# Substitutions in a nanobody against ribosomal protein S6

The target is 30S ribosomal protein S6 from a Chloroflexota bacterium.

Target sequence: MAQKIYKLCLIRGYTEAYYQLTEAEKKQLWERVGSAIDKAGAKMATPYYNCRWSNDQYLIFFTMEYPNIEAAMIDTAGVEEAQLFRYLVTETILGVEAATMPA

Starting nanobody, numbered sequentially rather than by an antibody scheme: QVQLVESGGGLVQAGGSLRLSCAASGFTSSILNIAWYRQAPGKEREWVAAIETLSGNTRYADSVKGRFTISRDNAKNTVYLQMNSLKPEDTAVYYCNVETFETPWRMDFYWGQGTQVTVSA

In silico complex, binder last:
């Protein structure tokens, strides 16, 4: 069985380039990003959480679940092709369930 | 029932000031950005100013920097646009826009009905 991968996604904010987009361009960006995530078979493992109050860097965090590491890589490549990182400043941490780690 | 209600538009002479308000209510998703846009006759809607609600960071289009100020009333769900040193080219319908974030691939955009600002020479 392939090992499930979890990605903690931390959102820092939007870039200046994002604010220069028209409404139509913003809608197209998010459609491209959504398509990439769907192709990877990714799903949200948590809701979005407001974390701005507890740190200096991040606004929101959430987690994504992937069936395997290849799916996580496909997602990253797809959102990069969609140009997500031109418009959104994010950081991520990948992990697995603690109980599945070798002793 | 999402509601965005703009107010404060009107007729003003060049060099004058106006203060626009946008009252936001009924949102169940996190509001990440509240912005002002404007649309002059025959032109596309253009961005004017934005405030990131979680950080309080503000951003402005180059054409209004130093003249317009966006702010938020922490005690109310109201965002303001203080417009000073108004020019005839600022004449437009001004719209309040709210961006919400429900999933990583779903941004929703909500618009008010707009308020007319007319700046006479």
């Amino acid at each position: 069985m392939a090992q499930k991968i979890y990605k903690l996604c931390l959102i820092r904010g939007y870039t200046e380039a994002y604010y220069q987009l028209t409404e139509a361009e913003k809608k197209q960006l998010w459609e491209r990003v959504g398509s990439a995530i769907d192709k990877a078979g990714a799903k949200m493992a948590t809701p979005y959480y407001n974390c701005r109050w507890s740190n200096d860097q991040y606004l929101i965090f959430f987690t994504m679940e992937y069936p395997n590491i290849e799916a996580a890589m496909i997602d990253t490549a797809g959102v990069e092709e969609a140009q997500l990182f031109r418009y959104l400043v994010t950081e991520t941490i990948l992990g697995v369930e603690a109980a599945t780690m070798p002793a | 029932q999402v509601q965005l209600v703009e107010s404060g538009g009107g007729l003003v002479q060049a060099g004058g000031s106006l203060r626009l308000s946008c009252a936001a209510s009924g949102f169940t998703s996190s509001i990440l950005n509240i912005a002002w846009y404007r649309q002059a006759p025959g032109k596309e809607r253009e961005w004017v100013a934005a405030i990131e609600t979680l950080s309080g960071n503000t951003r402005y289009a180059d054409s209004v920097k130093g003249r317009f100020t966006i702010s938020r009333d922490n005690a109310k769900n109201t965002v303001y646009l203080q417009m000073n040193s108004l020019k005839p080219e600022d004449t437009a319908v001004y719209y309040c826009n709210v961006e919400t974030f429900e999933t990583p691939w779903r941004m929703d955009f909500y618009w008010g009905q707009g308020t007319q600002v007319t700046v006479s020479a």

All structures and binding outcomes here come from computation, and none from experiment.

## Glu102Tyr

Glu102, in the nanobody's CDR3 loop, only grazes target Met44 and Tyr48. Replacing it with tyrosine is predicted to be neutral, so the parent sequence, meaning the best design so far, stays the same. The tyrosine finds no lasting contact, which suggests that neither side chain contributes much.

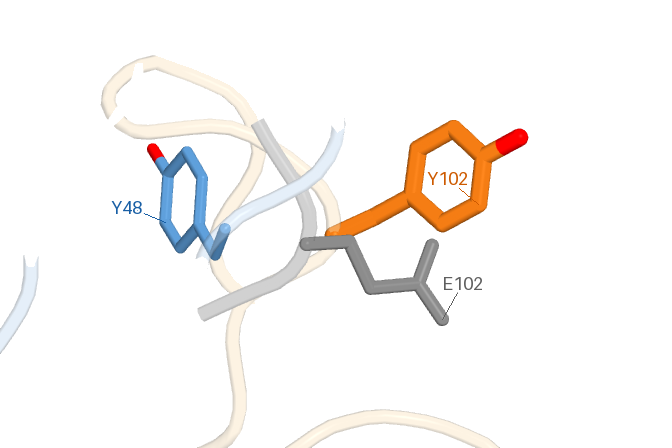
Glu102Tyr beside target Tyr48, with the old side chain in gray, the new one in orange and the target in blue. Only one of the repeated predictions is pictured each time, with dashes for its possible hydrogen bonds; the discussion ignores those that don't recur across predictions.

## Pro104Thr

Pro104 in CDR3 rests against target Met44, Tyr48 and Phe62. The threonine mutant ranks about level with the parent sequence and is not kept. Thr104 only brushes Met44 and Tyr48, while binder Arg45 gains a salt bridge to target Glu23 and binder Phe109 meets target Trp30. These gains may offset the lost packing.

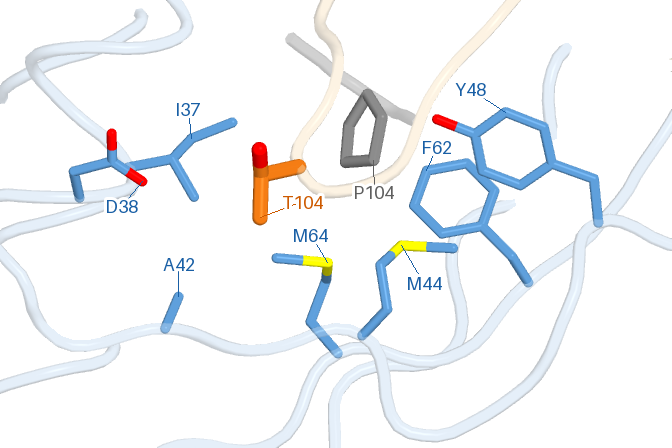
Pro104Thr among target residues including Met44, Tyr48 and Phe62.

## Phe101Leu

Phe101 in CDR3 lies against target Tyr48. With leucine here, the nanobody is expected to be a stronger binder, and this mutant becomes the parent sequence.

Leu101 keeps the Tyr48 contact. Binder Trp105 trades target Met64 for Ile11 and Leu88, and binder Phe109 reaches target Trp30. A smaller side chain that is still hydrophobic may let the rest of the loop settle more favorably.

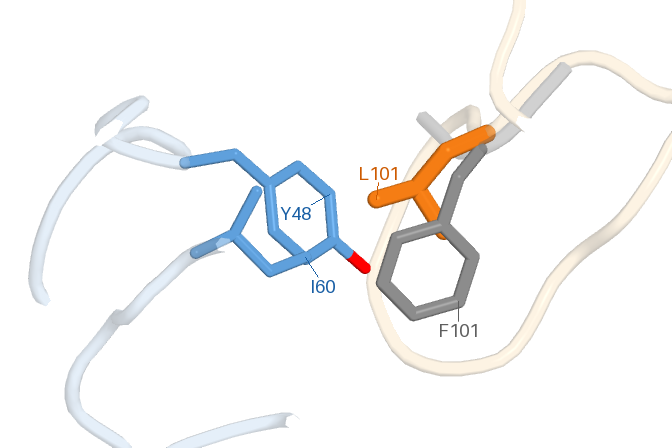
Phe101Leu with target Tyr48 and Ile60.

## Ser55Tyr

Ser55 in CDR2 sits just within reach of target Arg52 and Leu59. Tyrosine is predicted to be strongly deleterious and is discarded. The mutant cannot be placed reliably on the target, so its contacts are unknown. One possibility is that the site has too little room for an aromatic ring.

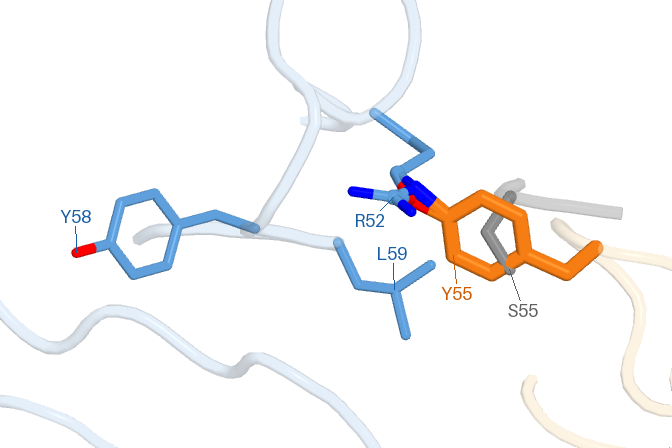
Ser55Tyr near target Arg52, Tyr58 and Leu59.

## Leu32Ser

Leu32 in CDR1 makes glancing contact with target Tyr14. When it becomes serine, the modelled interaction gets weaker, and leucine stays.

Ser32 forms a hydrogen bond to Tyr14, and binder Pro104 gains packing. However, binder Trp105 loses target Ile11 and Trp30, along with its backbone hydrogen bond to target Tyr48. A new hydrogen bond need not be a net gain, since its partners must first give up their bonds to water.

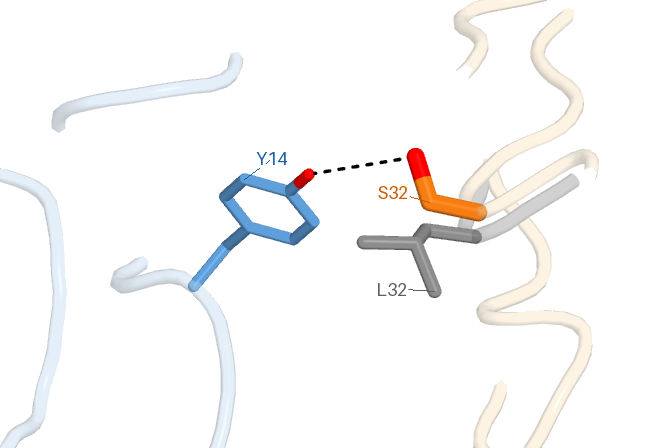
Leu32Ser beside target Tyr14.

## Glu99Ser

Glu99 in CDR3 forms a salt bridge with target Lys26, and it both touches and hydrogen-bonds to target Tyr18. The serine mutant ranks far lower and is dropped. No dependable binding geometry emerges. Serine is uncharged and probably too short to reach both partners, so the glutamate appears to be a polar anchor.

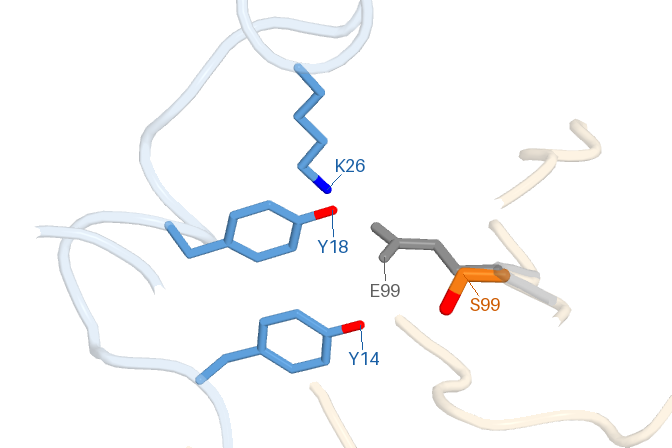
Glu99Ser laid onto the parent sequence's pose, with target Tyr14, Tyr18 and Lys26.

## Pro104Ser

In the current parent sequence, Pro104 of CDR3 contacts target Met44 and Met64. Serine leaves the modelled interaction essentially unchanged and is not adopted.

Ser104 only skims target Met44 and Tyr48. A backbone hydrogen bond to Tyr48 passes from binder Thr103 to Glu102, and binder Arg106 gains a salt bridge with target Asp38. As with threonine, the nanobody seems able to compensate for losing the proline ring.

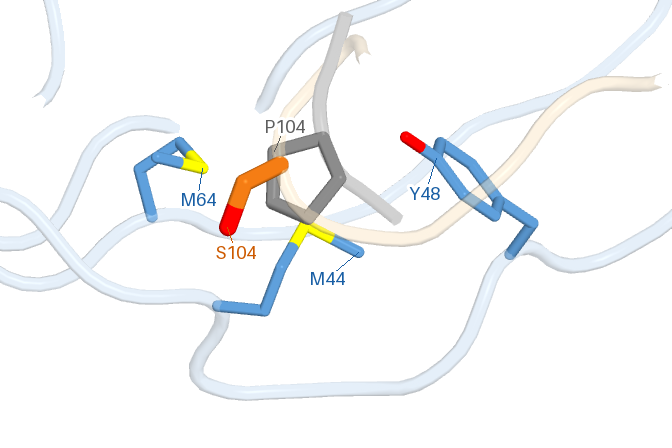
Pro104Ser with target Met44, Tyr48 and Met64.

## Trp105Val

Trp105 in CDR3 fills a largely hydrophobic pocket formed by target Ile11, Trp30, Val33, Ile37, Phe62, Leu84, Leu88 and Thr90. It also makes a backbone hydrogen bond to target Tyr48. The valine mutant is expected to be a weaker binder, so the parent sequence stands.

Its position on the target is uncertain. Valine is hydrophobic, but its short, beta-branched side chain probably reaches too little of the pocket.

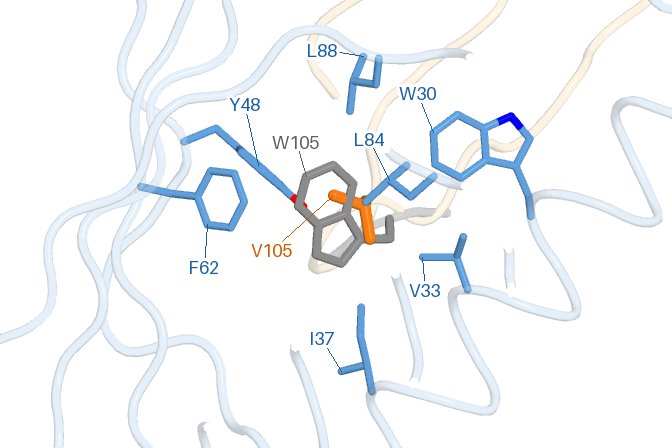
Trp105Val among target residues including Trp30, Ile37, Phe62 and Leu88.

## Ser30Leu

Ser30 in CDR1 has no persistent contact with the target. Leucine here is predicted to be strongly beneficial and enters the parent sequence.

Leu30 makes only light contact with target Ile60. In CDR3, Glu102 takes over from Thr103 in forming a backbone hydrogen bond to target Tyr48, Thr103 settles against target Met44, and Pro104 loses target Met64. Extra hydrophobic cover at the rim may help, but these modest changes do not account for so large an effect.

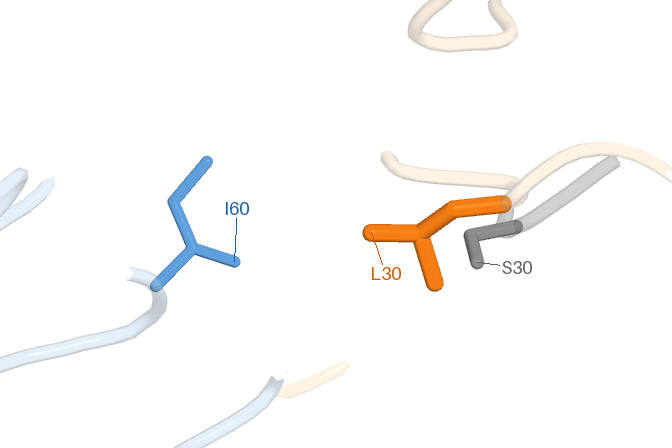
Ser30Leu near target Ile60.

## Leu101Phe

Leu101 sits against target Tyr48, and this substitution restores the starting CDR3 residue with Leu30 now present. The mutant ranks lower, so leucine is retained.

Phe101 touches target Tyr48 and Ile60 and makes a backbone hydrogen bond to Tyr48. Meanwhile, binder Glu102 and Trp105 lose their backbone bonds to that residue, and Trp105 loses target Phe62. The ring seems to gain its contacts at the expense of its neighbors.

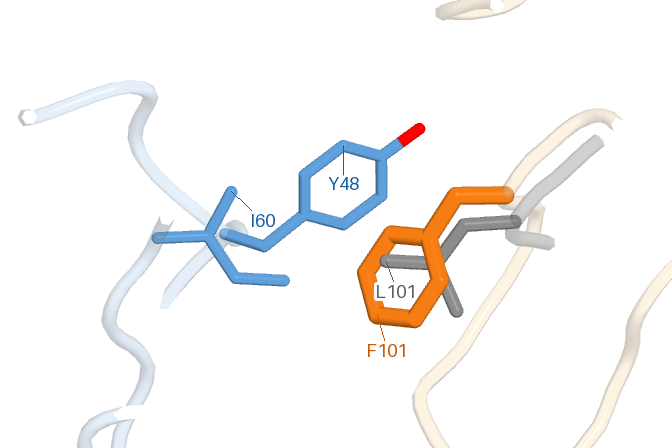
Leu101Phe with target Tyr48 and Ile60.

## Leu101Tyr

The same Leu101, in contact with target Tyr48, now becomes tyrosine. The modelled interaction gets much weaker, and the substitution is rejected.

Tyr101 makes the same contacts as phenylalanine and adds a hydrogen bond to target Tyr14. Again, binder Glu102 and Trp105 lose their backbone bonds to Tyr48, and binder Thr103 also leaves target Met44. Both aromatic residues appear to disturb a loop arrangement that leucine permits.

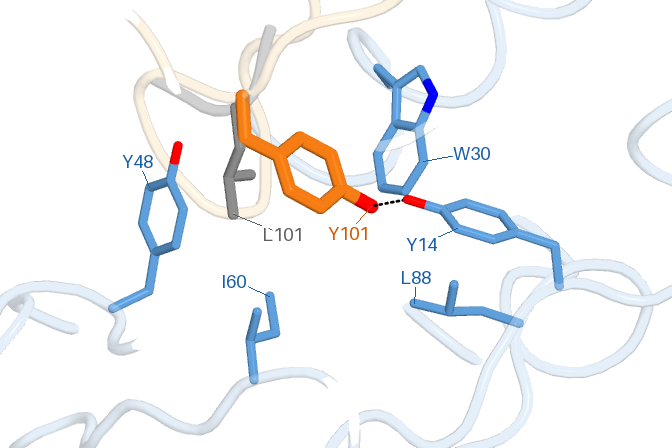
Leu101Tyr among target residues including Tyr14, Tyr48 and Ile60.

## Leu32His

Leu32 in CDR1 still only brushes target Tyr14. The histidine mutant is expected to be a much weaker binder and is set aside.

His32 lies more fully against Tyr14, and binder Thr103 and Pro104 gain contacts. However, binder Leu54 loses target Asn50, and binder Trp105 loses its backbone bond to target Tyr48. Serine at position 32 costs that same bond, which suggests that polar residues here unsettle CDR3.

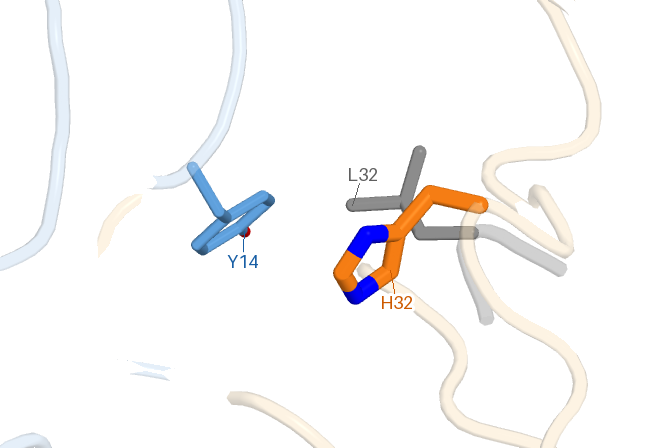
Leu32His beside target Tyr14.

## Leu32Met

Methionine is next to replace Leu32 at its light contact with target Tyr14. This mutant ranks higher and becomes the parent sequence.

Met32 nestles against target Tyr14 and Ile60, and binder Glu52 also gains contact with Tyr14. Methionine keeps the nonpolar character that serine and histidine lack, and its flexible, unbranched chain probably reaches surface that leucine cannot.

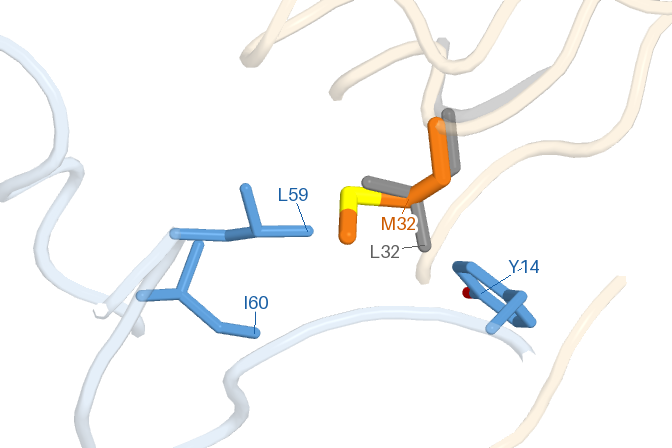
Leu32Met with target Tyr14, Leu59 and Ile60.

## Pro104Leu and Trp105Leu

Two adjacent CDR3 residues become leucine together. Pro104 at this stage only grazes target Ile37, Met44 and Tyr48. Trp105 contacts target Ile11, Trp30, Val33, Ile37, Phe62 and Leu88, with a backbone hydrogen bond to Tyr48. The pair is predicted to be beneficial, and both substitutions are carried forward.

Leu104 lies against target Ile37, Lys43, Met44 and Met64, while Leu105 covers target Ile37, Phe62 and Met64. Both make backbone hydrogen bonds to Tyr48, although binder Leu54 and Thr103 lose some packing. The leucines appear to share a hydrophobic role previously concentrated in the tryptophan. Neither substitution is tested alone, so the gain belongs to the pair.

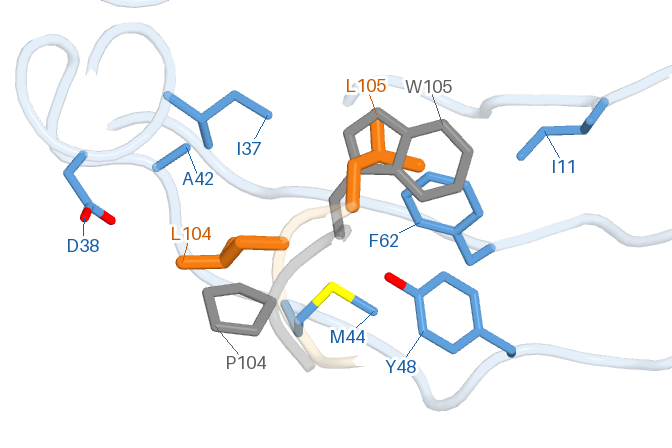
Pro104Leu and Trp105Leu among target residues including Ile37, Met44, Tyr48 and Phe62.

## Leu105Glu

Leu105 in CDR3 touches target Ile37, Phe62 and Met64 and makes a backbone bond to target Tyr48. With glutamate, the mutant ranks far lower, and leucine stays.

The nanobody adopts a different pose, in which Glu105 meets target Leu59. Burying a charge among nonpolar side chains is costly, which probably disfavors the previous arrangement.

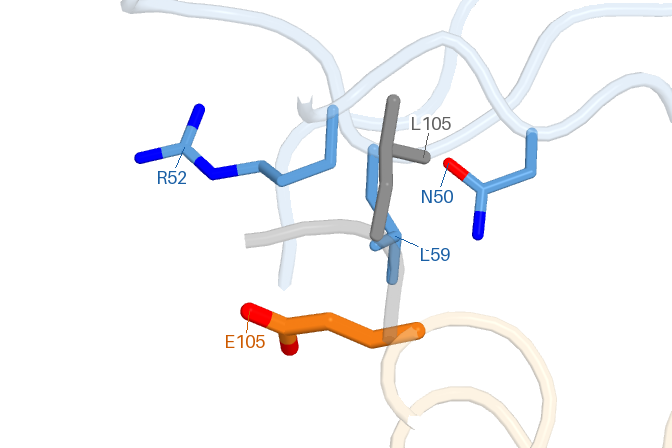
Leu105Glu with the previous binder laid onto the new pose, near target Asn50, Arg52 and Leu59.

## Arg106Met

Arg106 in CDR3 lies over Gly34 on a target helix and forms a salt bridge with target Asp38. Methionine is predicted to be strongly deleterious and is not kept.

The mutant has no well-defined placement on the target. Methionine offers a long side chain but no charge, so loss of the salt bridge is the likely cause.

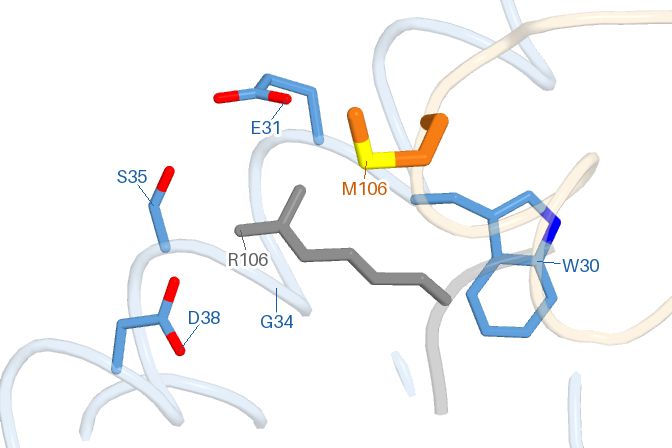
Arg106Met laid onto the parent sequence's pose, with target residues including Trp30, Gly34 and Asp38.

## Thr103Ser

Thr103 in CDR3 makes only marginal contact with target Met44 and Tyr48. With serine, the modelled interaction gets weaker, so threonine remains.

Ser103 keeps the same light contacts, and the only contact lost is between binder Trp47, in the framework, and target Gln20. This offers no clear explanation, though threonine's branching may help hold the loop's shape.

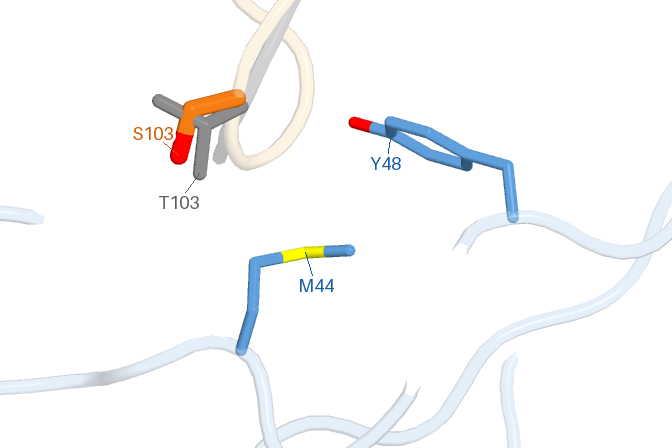
Thr103Ser beside target Met44 and Tyr48.

## The final design

The best design overall carries Ser30Leu, Leu32Met, Phe101Leu, Pro104Leu and Trp105Leu. It is expected to be a much stronger binder than the starting nanobody, and its interface is predicted with confidence.

Final sequence: QVQLVESGGGLVQAGGSLRLSCAASGFTSLIMNIAWYRQAPGKEREWVAAIETLSGNTRYADSVKGRFTISRDNAKNTVYLQMNSLKPEDTAVYYCNVETLETLLRMDFYWGQGTQVTVSA

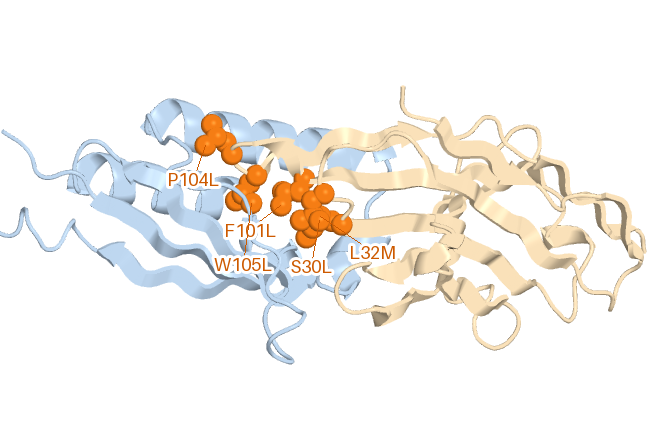
The whole final complex, with the target in pale blue, the binder in pale orange and the side chains that differ from the start as orange spheres.

## What this target wants from a binder

The predictions favor a CDR3 that lays nonpolar side chains over target Ile37, Met44, Phe62 and Met64 while making backbone hydrogen bonds to target Tyr48. Leucines at binder positions 104 and 105 do this as a pair, and leucine at 101 suits the loop better than either aromatic residue tried. In CDR1, they favor leucine at 30, near target Ile60, and methionine at 32, against target Tyr14.

Charged anchors flank this patch: binder Glu99 pairs with target Lys26, and binder Arg106 with target Asp38. The final model also gathers binder Asn33, Trp47, Ala50 and Arg59 around target Tyr19, and sets binder Met107 and Phe109 against target Trp30, though no substitution tests these positions.

On the binder, the predictions disfavor removing either charged anchor, placing serine or histidine at 32, and putting tyrosine at 55. They also disfavor valine or glutamate at 105, and trimming Thr103 to serine. Overall, they reward substitutions that suit the whole interface, since a residue can gain contacts of its own while the design ranks lower.